Reshaping a nanobody against a bacterial autotransporter adhesin

The target was a bacterial protein of the autotransporter adhesin family, possibly just one domain of it. The site lay toward its C-terminal end, on a patch of strands and loops mixing hydrophobic and charged side chains. Every structure and binding outcome here was computed from predicted complexes, and none was measured.

Target sequence: MSKYGFDIINGEEVPQLVITENYEIIGKHLGTVHVEKGTLFIKGELSGTLVIYEGASVVINTGGKQSGTVSVYEGATIQIKGKLSGTSTIHSGAEIIIEENAEMTGTTTNNGLIIIRGVFSGATSGNGEFRVEGNGYIKEPIIRDGVYYYV

Starting nanobody (VHH): QVQLVESGGGLVQAGGSLRLSCAASGRTFSLDHIGWFRQAPGKEREFVAAIYGPRKITYYADSVKGRFTISRDNAKNTVYLQMNSLKPEDTAVYYCAASLEYYGGRLRPESFDYWGQGTQVTVSS

This is the structural model for those sequences.
């Protein structure tokens, strides 16, 4: 029985994955992943909710992808060498690093630190810092008829 | 229409710290897009750090990264530059500058519309 319960995937209950030591997602994983300790390496695709707790970390490798919802708690980190998309919440004391040639998109609530060496885009809220380094940049939206377009 | 006033400069020993302030005066209270520049005698004005709001987007010159921190107090409409581990080569007149618009990564002096009069920072060895 999963500590955090079950997801419903294709009509079936699937236990949520709990990471307590170094672990690799090489193929495609559907569902919720909790990273409590160690480092999760995403070499393939994670589609679902990703929760990263204090002291834990995630590396999205080159060619890897996370899509869905991400929560990064105080003392936790994500290093993005591939792509992250969807809805993200970075809590105070948490950190995301977008490496050169990496991309983070979607809707982001940032109350921590996002270091941008690659490309960041999407709607933002929160009081956290976006620190641009090297050749990193933030794509700004285009507003047409009251609608935001992220190019 | 925006008037910028720097403060906090002075003489400090190498390895010491200073905090510079940039406050808006006059009609406007928005300091959404503020950069710090410096100019040493005989040198061109160079970029130091910038903060763009409302998302708190920050940039640092490589020469100050890890030593300087830019921050903003929205309640006081003031931007700060915390300078730690100061070196003699940090000696310069420091200027704050404001831009009316943000177009990501525009760190050149020509991209800033308003300038303060500067505050001297001198770091002795």
């Amino acid at each position: 029985m999963s500590k955090y319960g079950f997801d419903i995937i294709n009509g079936e209950e699937v236990p949520q994955l709990v990471i307590t030591e170094n672990y690799e997602i090489i193929g495609k994983h559907l569902g919720t992943v909790h990273v409590e300790k160690g480092t999760l390496f995403i070499k393939g695709e994670l589609s679902g909710t990703l929760v990263i707790y204090e002291g834990a970390s995630v590396v999205i490798n080159t060619g890897g992808k996370q899509s869905g919802t991400v929560s990064v708690y105080e003392g936790a980190t994500i290093q993005i060498k591939g792509k992250l998309s969807g809805t993200s919440t970075i809590h105070s004391g948490a950190e995301i690093i977008i490496e050169e040639n990496a991309e983070m998109t979607g809707t982001t609530t940032n109350n921590g630190l996002i270091i941008i060496r690659g490309v960041f885009s999407g709607a933002t809220s929160g009081n956290g810092e976006f620190r641009v380094e090297g050749n990193g940049y933030i794509k700004e939206p285009i507003i047409r008829d009251g609608v935001y377009y992220y190019v | 229409q925006v008037q910028l006033v720097e403060s906090g400069g002075g003489l400090v020993q190498a390895g010491g710290s200073l905090r510079l302030s940039c406050a808006a005066s006059g009609r406007t209270f928005s300091l959404d897009h503020i950069g710090w520049f410096r100019q040493a005698p005989g040198k061109e004005r160079e970029f130091v750090a910038a903060i763009y709001g409302p998302r708190k987007i920050t940039y640092y010159a490589d020469s100050v990264k890890g030593r300087f921190t830019i921050s903003r107090d929205n309640a006081k409409n003031t931007v700060y530059l915390q300078m730690n581990s100061l070196k003699p080569e940090d000696t310069a007149v420091y200027y704050c500058a404001a831009s009316l618009e943000y177009y990501g990564g525009r760190l050149r002096p020509e991209s800033f519309d308003y300038w303060g009069q500067g505050t001297q920072v001198t770091v002795s060895s």

Numbering runs sequentially along each chain, with no antibody scheme applied. In the starting model, the nanobody's CDR2 lay along the target strand running from Glu129 to Val132, pairing with it backbone to backbone. Tyr60 from the binder's framework rested on the target's Arg131, and Tyr102 from CDR3 reached the target's Glu140. Each mutant was made from the running best, initially this starting design, and compared with it.

1. The mutant I57V/Y102F trimmed the binder's Ile57, which sat against the target's Ile138, and took the hydroxyl off Tyr102, which leaned on the target's Glu140. It was predicted to be a weaker hit than the running best, and was dropped. The model could not place it reliably, so there were no new contacts to read, and neither replacement could be blamed individually.

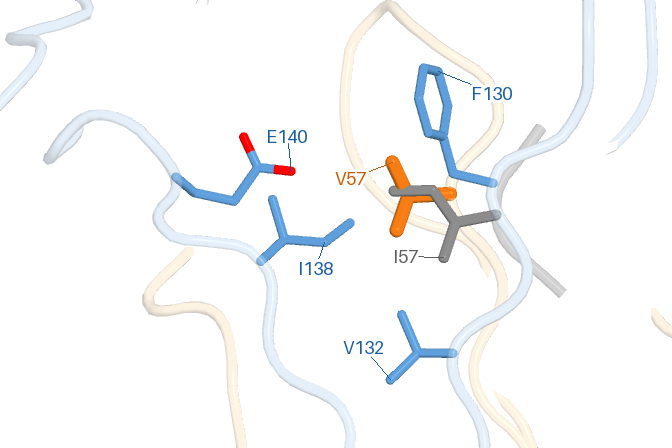
I57V near the target's Phe130, Val132, Ile138 and Glu140, with the old side chain in gray, the new one in orange and target residues in blue. Only one of the repeated predictions is pictured each time, with dashes for its possible hydrogen bonds; the discussion ignores those that don't recur across predictions.

2. In R55K/Y103R, CDR2 gave up Arg55, which had rested on the target's Thr124 and Phe130 and formed a salt bridge with Glu140. Tyr103, in CDR3, had no consistent partner. The modeled complex suggested tighter binding, and this mutant became the running best. Lys55 lay against Thr124 and hydrogen-bonded to it, without the salt bridge, while Arg103 found no lasting contact. Lysine's compact amine may have fitted better than arginine's broad guanidinium, though the paired replacements left the credit uncertain.

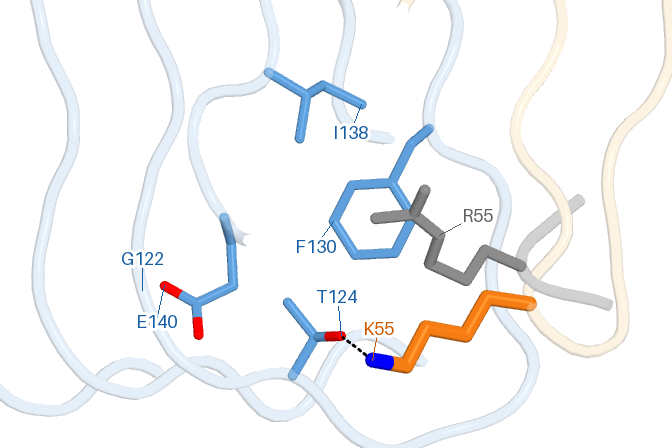
R55K beside the target's Thr124, Phe130, Ile138 and Glu140.

3. R106P put proline in place of Arg106, a CDR3 residue with no regular hold on the target. Predicted binding got much worse, and the arginine stayed. No dependable bound arrangement emerged, and lost contacts could not explain the drop. Proline restricts the backbone and lacks an amide hydrogen, so it may have disturbed the shape of the loop.

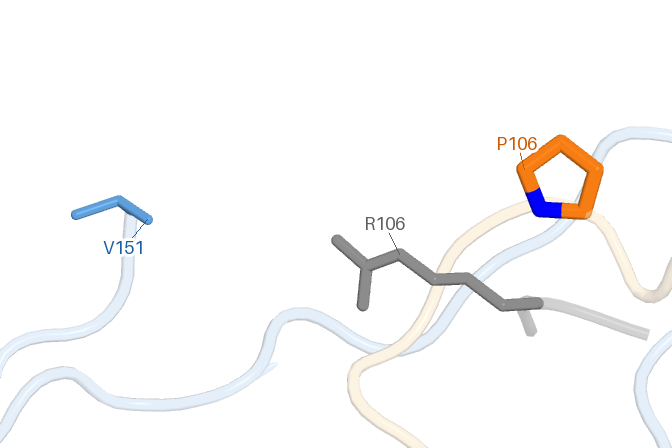
R106P shown with the target's Val151.

4. K56H replaced the binder's Lys56, whose side chain lay on the target's Glu129 while its backbone hydrogen-bonded to Phe130. The computed interaction lost strength against the running best, so the mutant was set aside. Its position on the target was uncertain. Histidine is shorter, stiffer and mostly neutral, and perhaps served this part of CDR2 less well than a flexible, positive lysine.

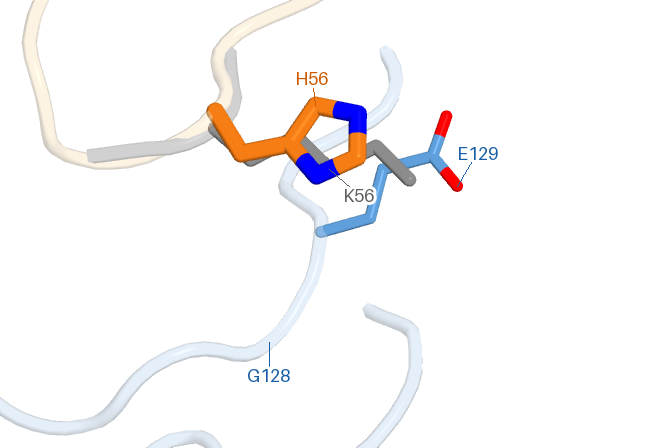
K56H next to the target's Gly128 and Glu129.

5. K56H/Y102W combined the same replacement of Lys56, beside the target's Glu129 and Phe130, with tryptophan for Tyr102, which by then only grazed Ile138. This variant was expected to bind much worse, and it was discarded. Again the model settled on no clear complex. The drop exceeded that for K56H alone, suggesting that the bulky indole added a cost of its own.

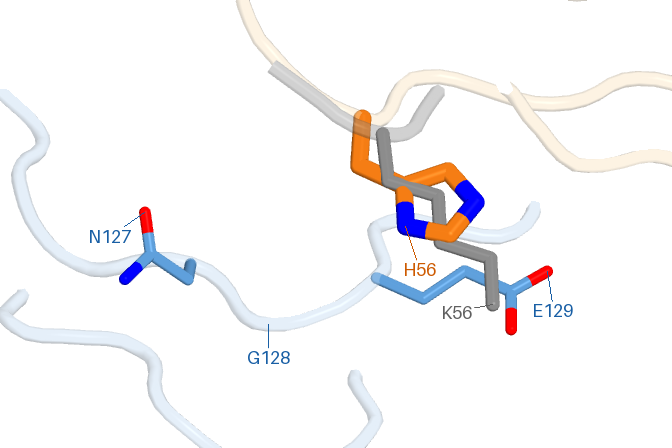
K56H alongside the target's Asn127, Gly128 and Glu129.

6. E101D shortened the binder's Glu101, a CDR3 residue that made no sustained contact with the target. The result was a weaker predicted hit than the running best, and glutamate was kept. The mutant could not be positioned with confidence. Its charge was unchanged, and the contacts offered no explanation.

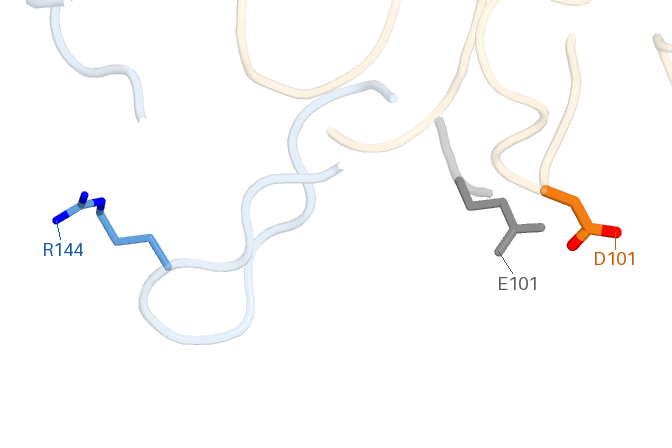
E101D shown with the target's Arg144.

7. T58V swapped a hydroxyl for a methyl in CDR2. The binder's Thr58 had touched and hydrogen-bonded to the target's Glu129, and its backbone paired with Phe130 and Val132. The model suggested essentially unchanged binding, so the running best stood. Val58 lost the bond to Glu129 but nestled against that residue and Arg131, keeping the backbone pairing. The hydroxyl seemed dispensable, perhaps because the extra packing made up for it.

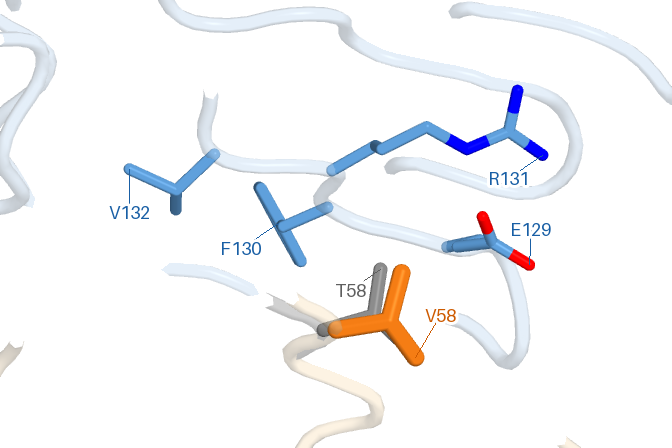
T58V against the target's Glu129, Phe130, Arg131 and Val132.

8. K55R/Y102W restored arginine where the binder's Lys55 hydrogen-bonded to the target's Thr124, and enlarged Tyr102, which just brushed Ile138. Binding got far worse in the prediction, and neither replacement was kept. No trustworthy complex was found. Both new side chains were bulkier, so crowding was plausible, but their effects could not be separated.

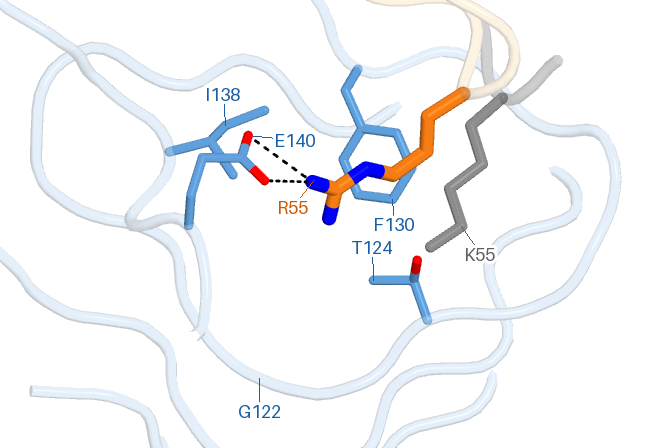
K55R among the target's Thr124, Phe130, Ile138 and Glu140.

9. I57A/R106K cut back the binder's Ile57, then resting on the target's Phe130 and Ile138, and put lysine in place of Arg106, which had no stable partner. The modeled interaction gained strength, making this the running best. The nanobody shifted on the target. Ala57 still touched Phe130, Pro54 met Glu140, and Lys55 picked up Phe120 and Phe130, while Lys106 stayed without a steady contact. In exchange, Lys55 lost its hydrogen bond to Thr124, and Lys56 let go of Glu129 and the Phe130 backbone. The small alanine may have let CDR2 reseat itself, although R106K could also have contributed.

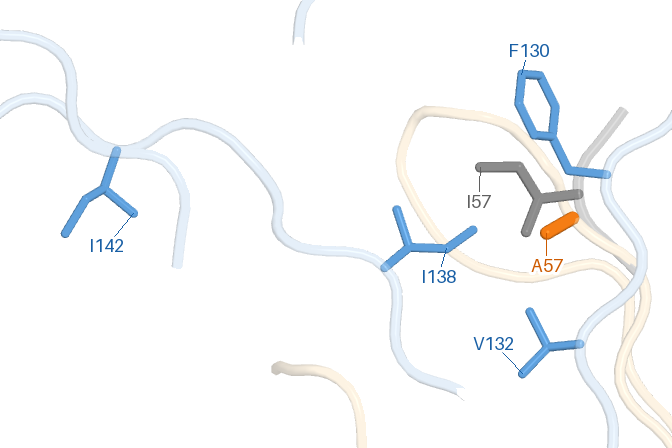
I57A near the target's Phe130, Val132, Ile138 and Ile142.

10. K55R was then tested alone. The binder's Lys55 now lay among the target's Phe120, Thr124, Phe130 and Ile138 and formed a salt bridge with Glu140. This variant was predicted to bind far worse, so lysine remained. The model gave no reliable placement for it. Since arginine kept the positive charge, shape was the likelier problem: a slender lysine could run along the hydrophobic side chains and present its amine to Glu140, where a guanidinium may have fitted poorly.

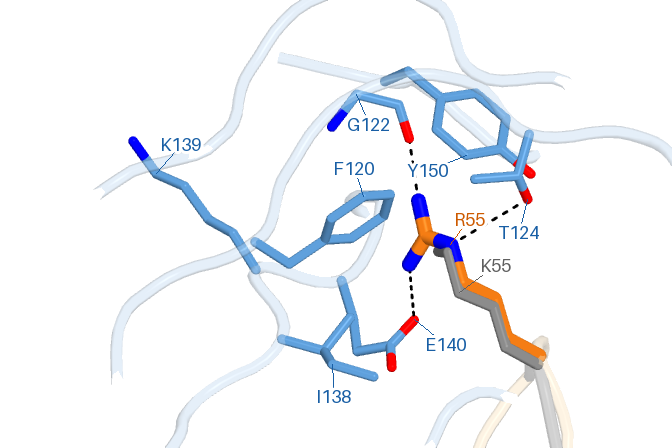
K55R with the target's Phe120, Thr124, Ile138 and Glu140.

11. K55R/Y102W was tried on this newer background, where the binder's Lys55 bridged to the target's Glu140 and Tyr102 leaned on the same residue. It came out as a far weaker predicted hit than the running best and was rejected. Its binding geometry was unresolved. Arginine alone had already caused a large drop, so this said little about tryptophan beyond its failure to compensate.

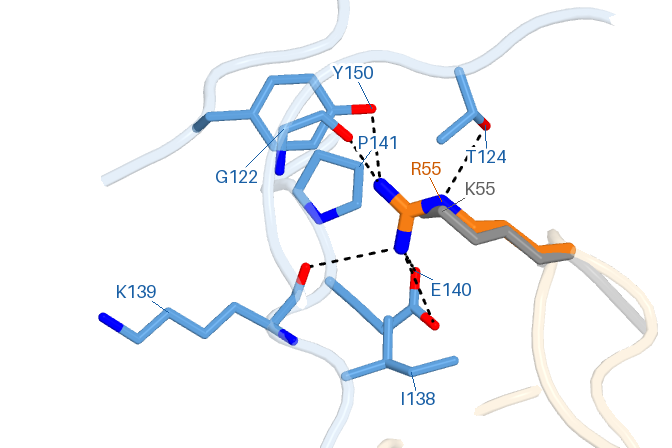
K55R near the target's Thr124, Ile138, Glu140 and Tyr150.

12. K55Q/Y59L neutralized the binder's Lys55, with its hydrophobic contacts and salt bridge to the target's Glu140, and replaced Tyr59, which covered the target's Val132. The modeling pointed to much looser binding, and the running best was unchanged. No convincing complex emerged. Glutamine cannot form a salt bridge and leucine offers less flat surface than tyrosine, so either or both could have been responsible.

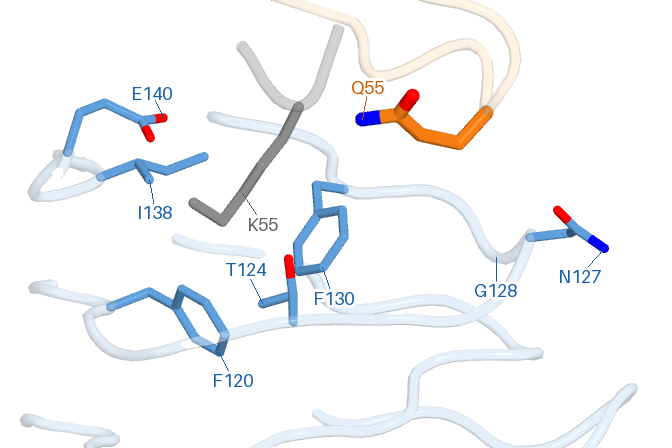
K55Q, with the variant laid onto the earlier design's pose, near the target's Phe120, Thr124, Phe130, Ile138 and Glu140.

13. T58Y placed an aromatic ring at the binder's Thr58, which hydrogen-bonded to the target's Glu129 and to the backbone of Phe130 and Val132. Predicted binding got better, and the mutant became the running best. Tyr58 lay against Glu129 without hydrogen-bonding to it, and the backbone pairing with Phe130 and Val132 survived. As with valine, threonine's hydroxyl appeared unnecessary, and the larger ring probably added useful surface over the glutamate side chain.

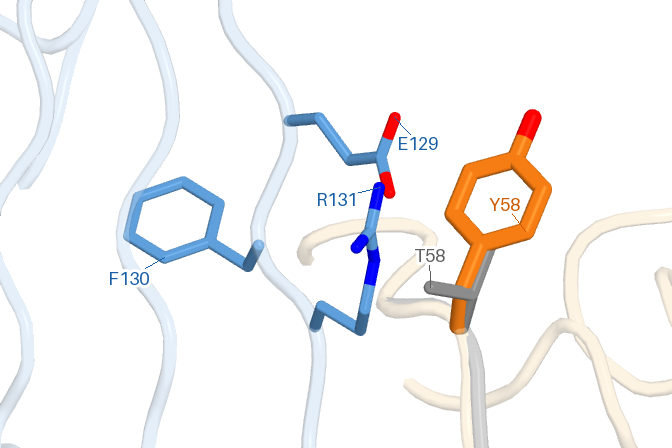
T58Y beside the target's Glu129, Phe130 and Arg131.

14. A57I returned isoleucine to the binder's position 57, where alanine touched the target's Phe130. The computed interaction lost a great deal of strength, and alanine was retained. The mutant had no well-defined position on the target. This single replacement supported the idea that the shifted interface left little room for a branched side chain here, even though earlier designs had accommodated one.

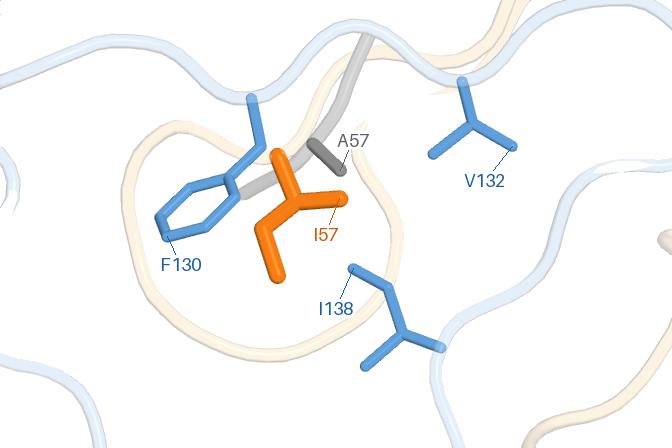
A57I facing the target's Phe130, Val132 and Ile138.

15. K56H/K106P replaced the binder's Lys56, by now without a consistent partner, and Lys106, which had come to rest on the target's Tyr137. This variant was expected to bind worse, and it was not carried forward. Neither His56 nor Pro106 held on to the target, so the Tyr137 contact disappeared, as did a backbone hydrogen bond between the binder's Tyr60 and the target's Val132. Histidine and proline had each been unfavorable at these positions before, so both may have contributed.

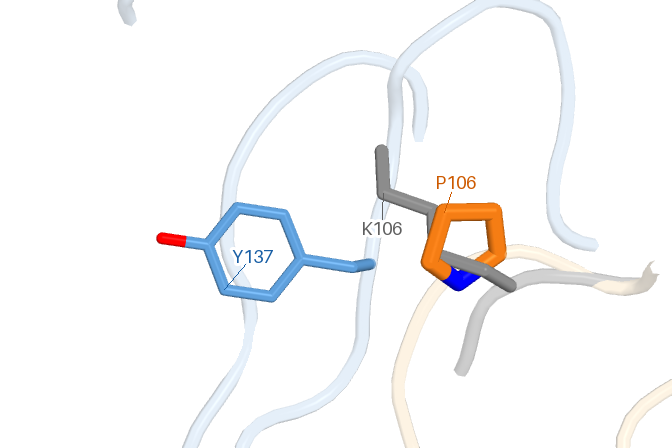
K106P next to the target's Tyr137.

16. K55R/Y102W was applied to the design carrying Tyr58. The binder's Lys55 lay against the target's Phe120, Thr124, Phe130 and Ile138 and paired with Glu140, which Tyr102 also touched. The prediction was a much weaker hit than the running best, and the mutant was dropped. It could not be placed reliably, in keeping with the earlier suggestion that arginine fitted this spot poorly.

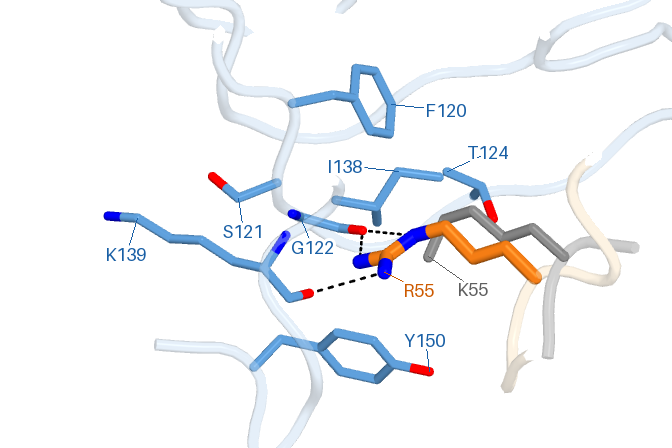
K55R with the target's Phe120, Thr124, Ile138 and Tyr150.

17. K56H/Y102W changed the binder's Lys56, which had no steady target contact, and Tyr102, which rested on the target's Glu140. The modeled complex suggested far looser binding, and the running best held. His56 found no partner, while Trp102 spread across Glu140, Pro141 and Ile142. The backbone bond from the binder's Tyr60 to Val132 was lost, hinting that the wider contact came with poorer strand pairing, though either replacement might have caused this.

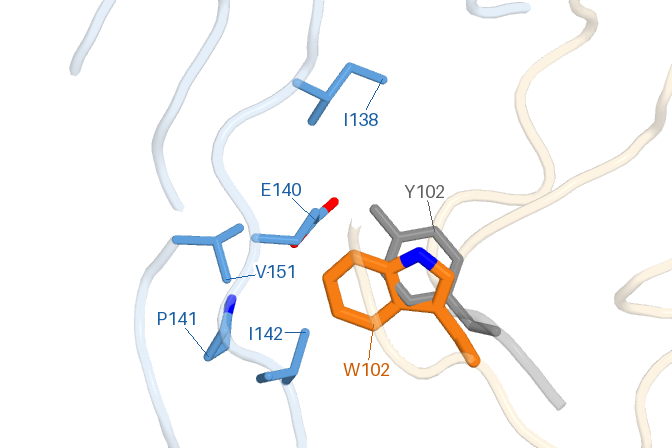
Y102W against the target's Ile138, Glu140, Pro141 and Ile142.

The best design overall was mutant 13, carrying R55K/I57A/T58Y/Y103R/R106K. Its predicted binding was far better than that of the start, with moderate confidence in the modeled interface.

Final sequence: QVQLVESGGGLVQAGGSLRLSCAASGRTFSLDHIGWFRQAPGKEREFVAAIYGPKKAYYYADSVKGRFTISRDNAKNTVYLQMNSLKPEDTAVYYCAASLEYRGGKLRPESFDYWGQGTQVTVSS

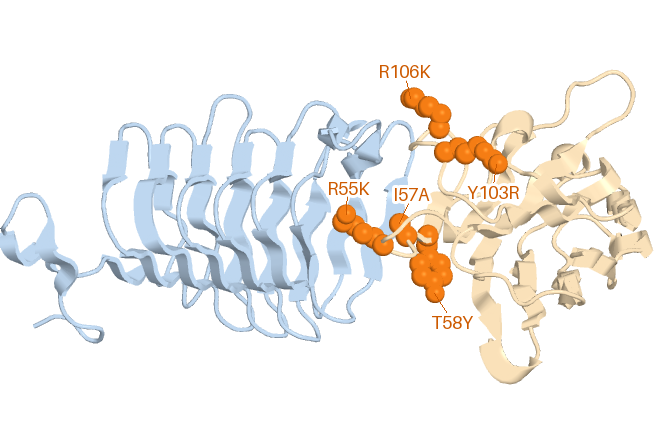
The whole final complex, with the target in pale blue, the binder in pale orange and the side chains that differ from the start as orange spheres.

For this target, the predictions favored a binder that extended the exposed strand, with the backbones of its Tyr58 and Tyr60 bonded to the target's Phe130 and Val132. Position 55 preferred lysine, lying among the target's Phe120, Thr124, Phe130 and Ile138 and ending in a salt bridge to Glu140. Position 57 preferred a small alanine against Phe130, and position 58 an aromatic ring over Glu129.

Around that core, the binder's Tyr59 and Tyr60 covered Val132 and Arg131, Pro54 and Tyr102 met Glu140, and Lys106 rested on Tyr137. In the framework, Asp62 hydrogen-bonded to the backbone of the target's Gly134, and Lys65 formed a salt bridge with Glu133 while sitting close to the like-charged Arg117. Most of these supporting contacts were never tested individually, and Arg103 had no demonstrated role.

The predictions argued against arginine at 55 and isoleucine at 57 in the shifted interface, and against histidine at 56, aspartate at 101 and proline at 106, even where the original residue had no steady contact. Tryptophan at 102 was never tried alone, but every mutant containing it fared much worse. They favored slim side chains at 55 and 57, added bulk at 58, and an intact backbone pairing.